# Reading an antibody interface with a colicin immunity protein

The target is a colicin immunity protein from Neisseriaceae: MTHDELMDLAERILTEEDDEVLSGLMEQFDRNVPHPEGSSLFFYPEGWNARNGGLAGYAPTAEEVVDTCLAYRPICL

The starting binder is an antibody Fv with a heavy and a light chain: VH: QVQLVQSGAEVKKPGASVKVSCKAFGYDFDLFPIHWVRQAPGQGLEWVGWIVKFEDGVNYAQKFQGRVTMTRDTSISTAYMELSRLRSDDTAVYYCARDRQINRYLDIWGQGTMVTVSS VL: DIQMTQSPSSVSASVGDRVTIACRASESVSNYLNWYQQRPGKAPQLLIYAASTLNSGVPSRFSGSGSGTDFTLTINSLQPEDFATYYCQQSFSQHWTFGGGTKLEIK

Modelled complex:
Amino acid sequence: MTHDELMDLAERILTEEDDEVLSGLMEQFDRNVPHPEGSSLFFYPEGWNARNGGLAGYAPTAEEVVDTCLAYRPICL
Amino acid sequence: QVQLVQSGAEVKKPGASVKVSCKAFGYDFDLFPIHWVRQAPGQGLEWVGWIVKFEDGVNYAQKFQGRVTMTRDTSISTAYMELSRLRSDDTAVYYCARDRQINRYLDIWGQGTMVTVSS
Amino acid sequence: DIQMTQSPSSVSASVGDRVTIACRASESVSNYLNWYQQRPGKAPQLLIYAASTLNSGVPSRFSGSGSGTDFTLTINSLQPEDFATYYCQQSFSQHWTFGGGTKLEIK
């Protein structure tokens, strides 16, 4: 999937109100990015946990999520 | 059909605990947090806290810290809220509600569970 | 915690009237301000999110405006089914808070 196609998908995910459609879009996004958190990053910051003070002010753009997901490099040990 | 279905009404004595369940239907339970909101008779809405899929993923209002425990069981799409050391001013309807995290609002609410604390 | 103050606490109006309900936050909540309707004996239902976006299926006579600390809910051409209590709620901070509610009586 091209960067432009990923951006279109990300914009749809951010605005989709139908739960079944949203679930399908998120599955499609996850198949096309290397990041293990994938589409979860639309809802939660990378590496988030409750000890980090919650979700106040987290409102990513489609570009921010796509760029984070495509920049991911797994640890090879 | 997307819905949240809560357990039935409870009558408790002061000092006891209550555990209310909230079962989700029609969506992927793990995608969105569940919030708990209560309403004492004739009063407004009061936020109790929320739970999310991550380990230790709970956040409680200060007033309930130390008395409330929220848990979930993903295998049966169910969230729980337990309130301990009950007192008469805990008498309220307890609602669960789904947080639609991207725009951060409660779009689906359970029917409510009346918890009555009386001597 | 961010305090949410609603006014008025109750209002009585006639079918066809325009009603405006105010909500003030003790500090900025940006546009993370939601409105809920609660009919007697029922759970609350989402009306408006992100200050001004109507939830799916909500009649267009409902509208929301504002950002930061001052918000309004407007009901144009009031209908009998609009008899309910209305709550604003901020979702900006870590701890969510509701306004005290506004009871709308149709008369």
């Amino acid at each position: 999937m091209t960067h432009d196609e990923l951006m279109d998908l990300a914009e749809r995910i951010l605005t989709e109100e139908d739960d079944e459609v949203l679930s399908g879009l998120m599955e499609q996004f996850d198949r096309n990015v290397p990041h293990p958190e994938g589409s979860s990053l639309f809802f939660y910051p990378e590496g988030w946990n409750a000890r980090n003070g919650g979700l106040a002010g987290y409102a990513p753009t489609a570009e921010e999520v796509v760029d984070t997901c495509l920049a991911y490099r797994p640890i090879c040990l | 059909q997307v819905q949240l279905v809560q357990s039935g009404a409870e009558v408790k004595k002061p000092g006891a605990s209550v555990k209310v369940s909230c079962k989700a239907f029609g969506y992927d339970f793990d995608l969105f947090p569940i919030h708990w909101v209560r309403q004492a008779p004739g009063q407004g809405l009061e936020w109790v806290g929320w739970i999310v899929k991550f380990e230790d993923g709970v956040n409680y209002a200060q007033k309930f810290q130390g008395r409330v425990t929220m848990t979930r069981d993903t295998s049966i799409s169910t969230a729980y809220m337990e309130l301990s050391r009950l007192r008469s001013d805990d008498t309220a309807v307890y609602y669960c509600a789904r947080d639609r995290q991207i725009n951060r609002y409660l779009d689906i609410w359970g029917q409510g569970t009346m918890v009555t604390v009386s001597s | 915690d961010i305090q949410m103050t609603q006014s008025p606490s109750s209002v009585s109006a006639s079918v066809g009237d325009r009603v405006t309900i105010a909500c003030r936050a003790s500090e900025s909540v940006s546009n993370y301000l939601n409105w809920y309707q609660q009919r007697p004996g029922k759970a609350p239902q989402l009306l408006i999110y992100a200050a001004s976006t109507l939830n799916s299926g909500v009649p267009s006579r409902f509208s929301g405006s504002g950002s930061g600390t001052d918000f309004t809910l407007t009901i144009n051409s009031l209908q009998p089914e609009d008899f309910a209590t209305y709550y604003c709620q901020q979702s900006f901070s870590q701890h969510w808070t509701f306004g005290g509610g506004t009871k709308l009586e149709i008369k």

The target site includes an acidic stretch from E16 to D19, a hydrophobic surface formed by L14, F43, Y44 and W48, and a loop from G54 to A59. The starting binder meets it mostly through the heavy chain's binding loops, or CDRs. Numbering is sequential along each chain, with no antibody scheme applied.

All structures and effects on binding here are computed predictions, not measurements. Each trial is compared with the parent, the best design up to that point.

## 1. Light Q94D

Light Q94, in CDR-L3, rests against target G53. Swapped into the parent, Q94D is predicted to boost binding, and it is carried forward. The aspartate sits against target G54 and hydrogen-bonds to the backbone of G54, L55 and A56. A short carboxylate side chain probably suits the backbone NH groups this loop exposes.

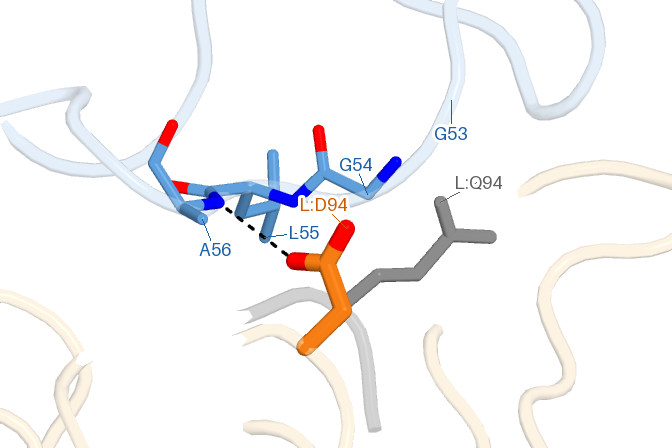
Light Q94D, with the old side chain in gray, the new one in orange and target G53, G54, L55 and A56 in blue. Here and below, any dashes link polar atoms that lie close in one sampled model; the description keeps to bonds found in a majority of the models.

## 2. Heavy G57F

Heavy G57, in CDR-H2, only grazes target A50. G57F likely leaves complex formation unaffected, so the parent stays. The ring does settle against A50, but covering so small a side chain may offer little net gain.

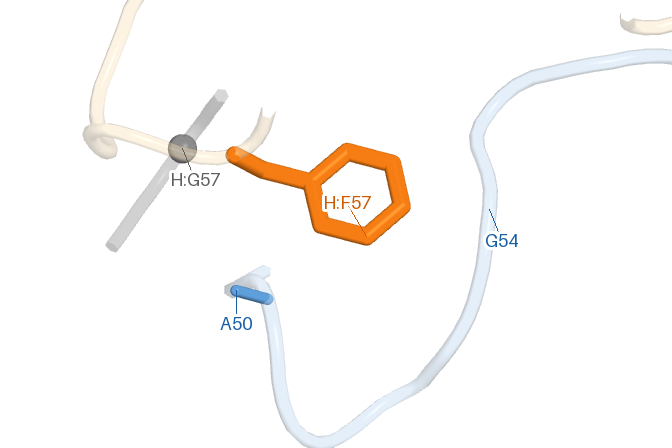
Heavy G57F beside target A50 and G54.

## 3. Heavy I102P

Heavy I102, in CDR-H3, nestles against target L14 and F43. With I102P, the modelled association seems to deteriorate, and the edit is dropped.

Proline merely brushes target Y58. Light Y32 gains a hydrogen bond to the backbone of target G57, but heavy R100 and Q101 lose theirs to the backbone of target E17 and F43, respectively. Proline probably both removes hydrophobic contact and distorts the loop.

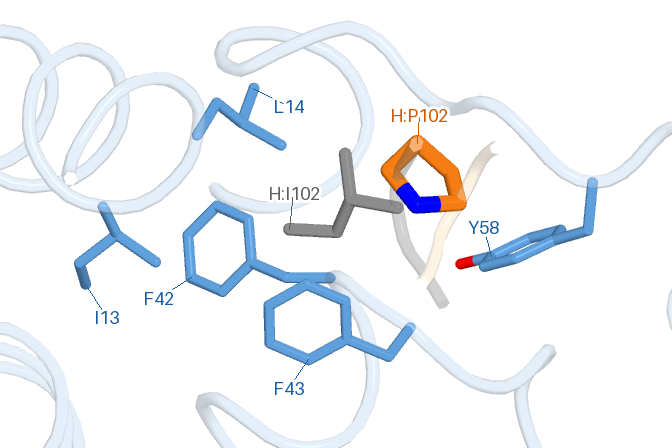
Heavy I102P with target L14, F42, F43 and Y58.

## 4. Heavy R104Y

In the current parent, heavy R104 of CDR-H3 makes only glancing contact with target L55 and A56. R104Y is predicted to render the binder stickier toward the target, and it joins the parent. The tyrosine hydrogen-bonds to the backbone of target L55 and Y58. Its rigid ring may position a polar group more reliably than flexible arginine does.

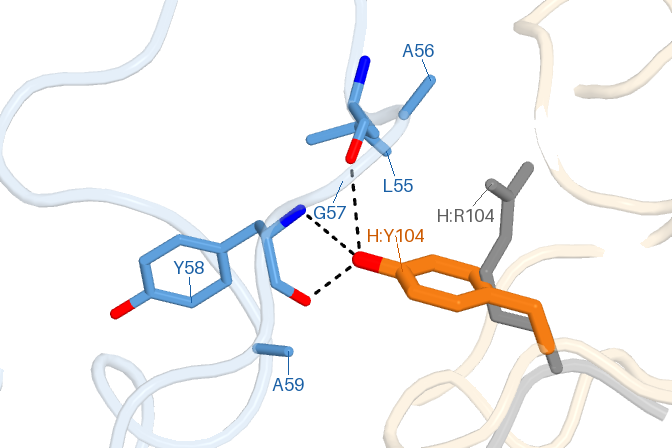
Heavy R104Y next to the target loop from L55 to A59.

## 5. Light N55Y

Light N55, in CDR-L2, has no lasting contact with the target. The complex bearing N55Y is predicted to be tighter than the parent's, and the edit is kept.

The tyrosine lies against target E17, and neighboring light S56 gains a hydrogen bond to that glutamate. Heavy Q101 and I102 pick up target Y44 and F42, respectively, while heavy K53 leaves Y44. The longer side chain plausibly fills a gap and helps the wider interface settle.

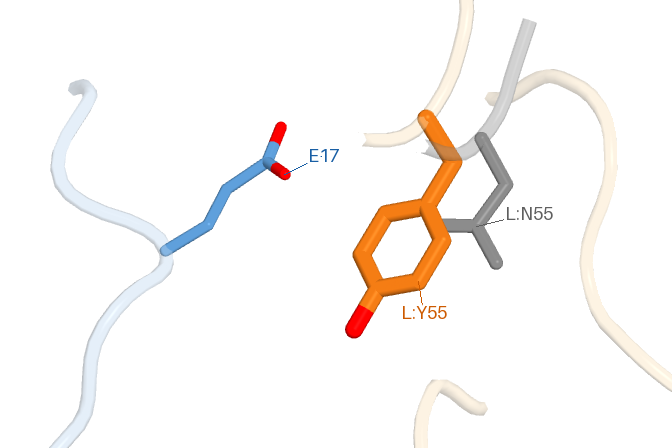
Light N55Y near target E17.

## 6. Heavy R100N and N103Y

Both edits fall in CDR-H3. Heavy R100 forms a salt bridge with target D19, leans on E17 and hydrogen-bonds to the backbone of E16 and E17. Heavy N103 just skims target L14. After the pair of edits, predicted binding deteriorates sharply, and neither is kept.

The variant cannot be placed reliably on the target, so its contacts are unknown. Losing arginine's hold on the acidic stretch is a reasonable explanation, but a poorly fitting tyrosine could also contribute, and this trial cannot separate them.

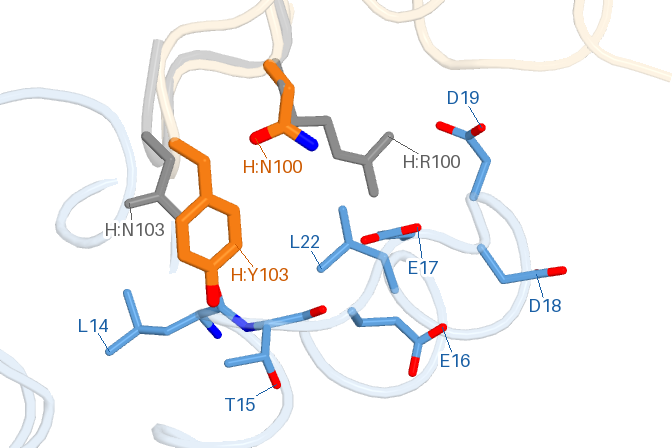
Heavy R100N and N103Y, laid onto the parent's pose, with target L14, E16, E17 and D19.

## 7. Heavy I102V

Heavy I102 now touches target L14, F42 and F43. Introduced into the parent, I102V impairs predicted binding, so isoleucine stays.

Valine keeps target L14 and F43 but no longer reaches F42. Hydrogen bonds from heavy Q101 to target F43 and from light S56 to target E17 also disappear. Together with the proline result, this suggests that the patch needs isoleucine's full reach.

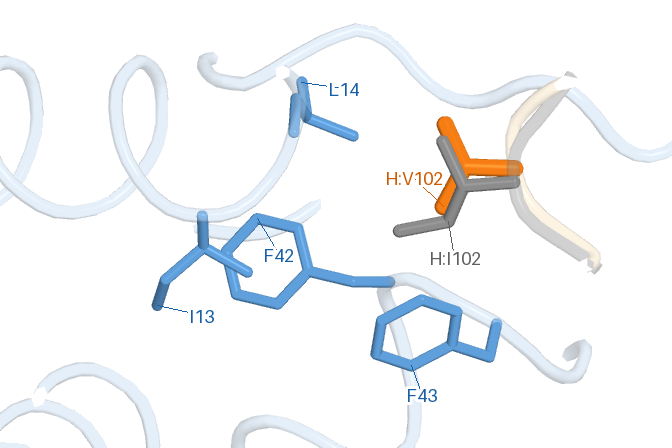
Heavy I102V among target I13, L14, F42 and F43.

## 8. Heavy Y27R

Heavy Y27, in CDR-H1, lies against target D19. Y27R is expected to strongly disfavor complex formation and is set aside.

The arginine leaves D19 for salt bridges with target E20 and E27 and a hydrogen bond to S23. These attractive-looking contacts do not explain the drop. Exposed salt bridges often yield little because water competes for the charges, so they may not repay the loss of the ring.

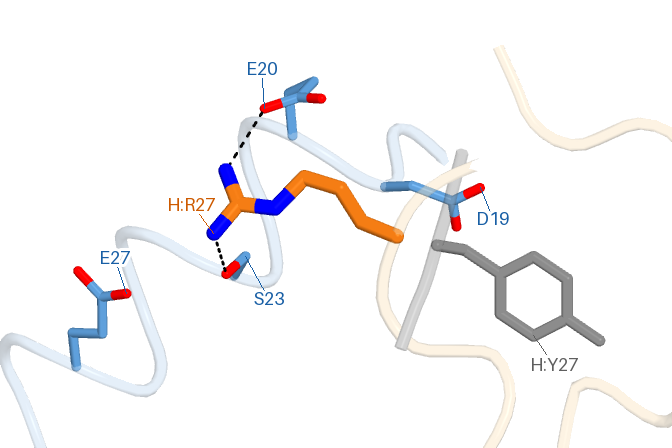
Heavy Y27R with target D19, E20, S23 and E27.

## 9. Heavy Y105H

Heavy Y105, in CDR-H3, is in marginal contact with target E17. With Y105H, the computed association seems to hold, and the parent is unchanged. Histidine makes no persistent contact, and light S56 loses a hydrogen bond to target E17. This position appears peripheral enough to accept a smaller ring.

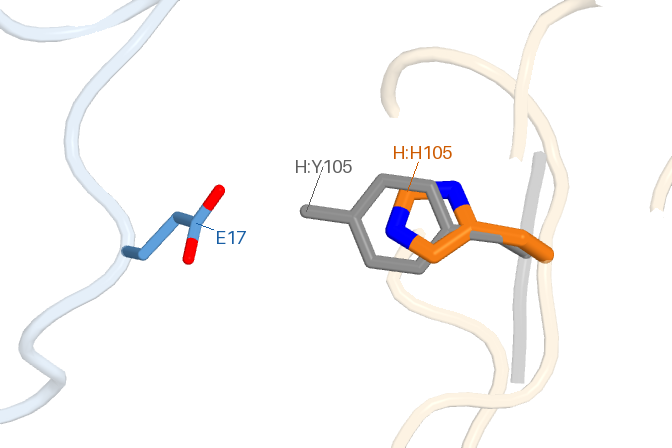
Heavy Y105H near target E17.

## 10. Heavy F54R

Heavy F54, in CDR-H2, sits against the aromatic pair of target Y44 and W48. In the prediction, F54R makes the binder far less sticky, and it is not retained.

Arginine still touches both rings and adds a hydrogen bond to target S40. Other contacts form elsewhere, but heavy L31 and Q101 lose interactions with target Y44. A flexible, charged side chain is probably a poor substitute for a phenyl ring in this cluster.

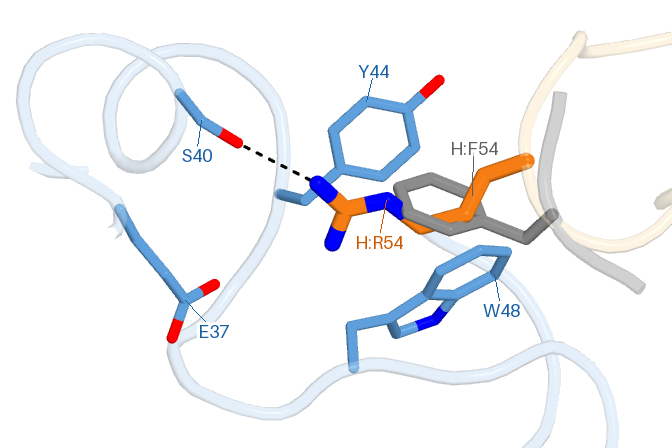
Heavy F54R with target E37, S40, Y44 and W48.

## 11. Heavy F54L

The same heavy F54, packed against target Y44 and W48, now becomes leucine. The modelled complex bearing F54L is much looser than the parent's, so phenylalanine remains. Leucine holds neither ring steadily. Hydrophobicity alone seems insufficient, and both replacements point to a need for a broad aromatic face.

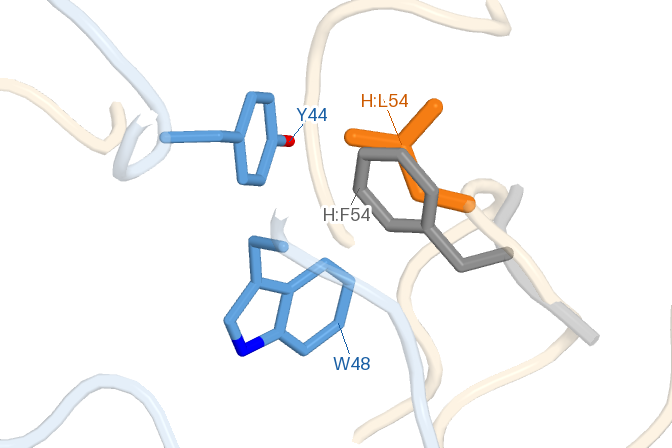
Heavy F54L beside target Y44 and W48.

## 12. Heavy F32W

Heavy F32, in CDR-H1, contacts target F43. Predicted binding deteriorates after F32W, and the edit is discarded.

Tryptophan keeps F43 and adds target L22, yet CDR-H3 pays a price: heavy R100, Q101 and I102 lose interactions with target E17, F43 and F42, respectively. The larger ring may crowd that loop.

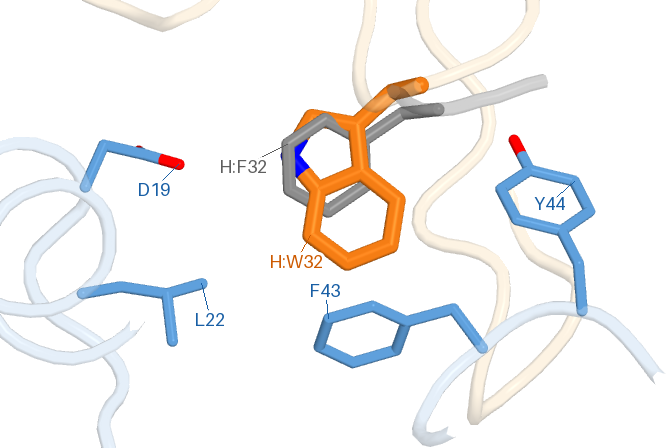
Heavy F32W with target D19, L22, F43 and Y44.

## 13. Heavy F32V

Here valine replaces the heavy F32 ring that meets target F43. Swapped into the parent, F32V is predicted to impair binding severely, and it is left behind.

Valine still touches F43, so the contacts do not account for so large a loss. With both a larger and a smaller residue faring worse, phenylalanine may supply just the volume needed to support the neighboring loops.

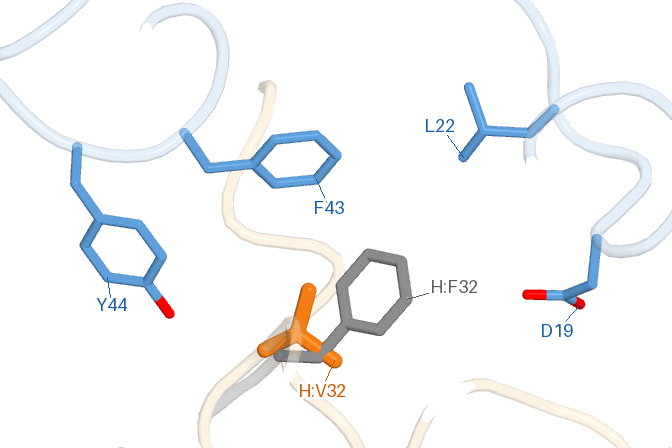
Heavy F32V with target D19, L22, F43 and Y44.

## 14. Heavy Q101M

Heavy Q101, in CDR-H3, lies along target F43 and Y44 and hydrogen-bonds to the F43 backbone. By computation, Q101M likely disfavors complex formation, so glutamine stays.

Methionine touches both aromatics but lacks the hydrogen bond, and heavy I102 loses target F42. Since the two side chains are similar in size, the amide is probably what matters.

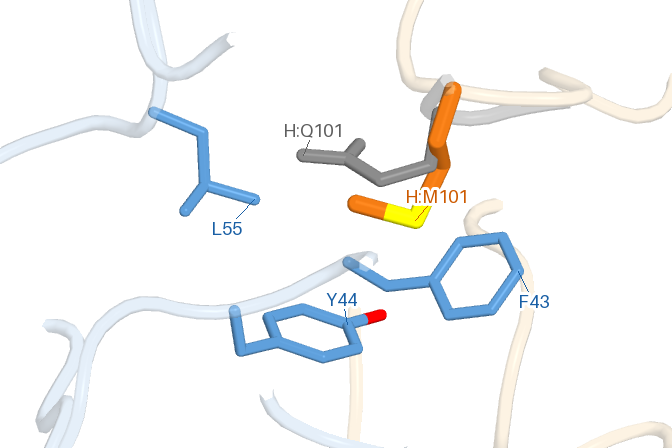
Heavy Q101M beside target F43, Y44 and L55.

## 15. Light S56K and F92N

Light S56, in CDR-L2, hydrogen-bonds to target E17 through both its backbone and its side chain. Light F92, in CDR-L3, lightly brushes target A56. With S56K and F92N, the predicted association seems to improve, and both are carried forward.

Lysine keeps the bond made by its own backbone, lies along target E17 and bonds to that residue's backbone. Asparagine remains at the fringe of target A56. A positive charge may suit the acidic stretch, and removing a little-used ring may also help, but neither edit is tested alone.

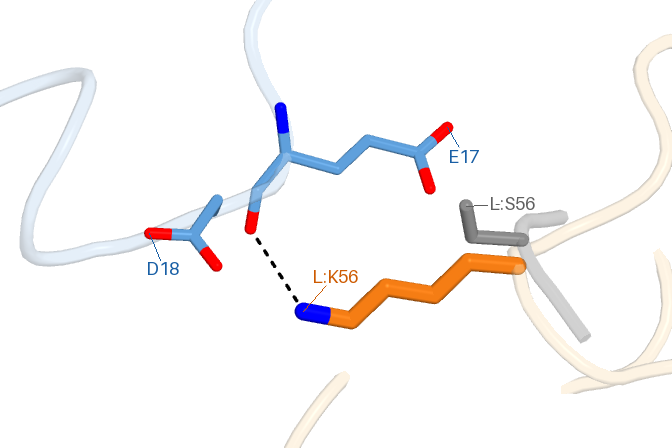
Light S56K with target E17 and D18.

## The resulting design

The best design combines heavy R104Y with light N55Y, S56K, F92N and Q94D. It is predicted to bind far better than the start, and its interface is modelled with confidence.

Its sequence is: VH: QVQLVQSGAEVKKPGASVKVSCKAFGYDFDLFPIHWVRQAPGQGLEWVGWIVKFEDGVNYAQKFQGRVTMTRDTSISTAYMELSRLRSDDTAVYYCARDRQINYYLDIWGQGTMVTVSS VL: DIQMTQSPSSVSASVGDRVTIACRASESVSNYLNWYQQRPGKAPQLLIYAASTLYKGVPSRFSGSGSGTDFTLTINSLQPEDFATYYCQQSNSDHWTFGGGTKLEIK

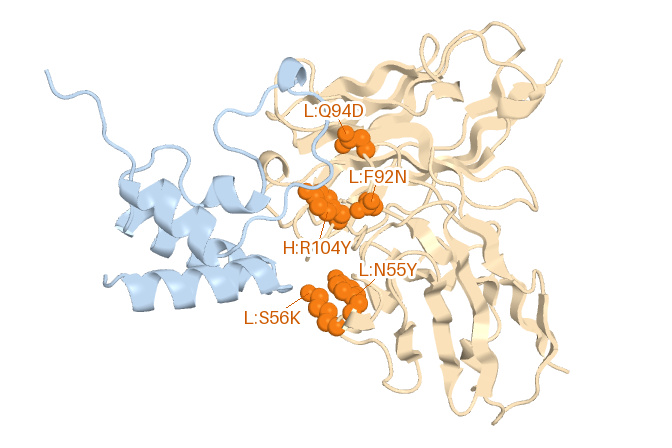
The whole final complex, with the target in pale blue, the binder in pale orange and side chains that differ from the start as orange spheres.

## What this target wants

On the target's hydrophobic surface, the predictions favor closely fitted side chains: phenylalanine at heavy 54 against target Y44 and W48, phenylalanine at heavy 32 against target F43, and isoleucine at heavy 102 against target L14, F42 and F43. Heavy Q101 adds an amide that can reach the target backbone.

At the acidic stretch, they favor a mix of positive charge and aromatic rings. Heavy R98 and R100 pair with target D19 while heavy Y27 lies against it, and light Y49, Y55 and K56 surround target E17. Of these, only heavy 27 and light 55 are tested singly, and both favor tyrosine. At the target's G54 to A59 loop, the preferred partners are side chains that bond to backbone, namely light D94 and heavy Y104.

The predictions argue against resizing heavy F32, replacing the rings of heavy Y27 or F54, putting valine or proline at heavy 102, or making heavy Q101 nonpolar. Heavy R100 is probably best left alone too. Extra contacts, even salt bridges, do not by themselves improve predicted binding, so an edit should also be judged by the contacts it displaces.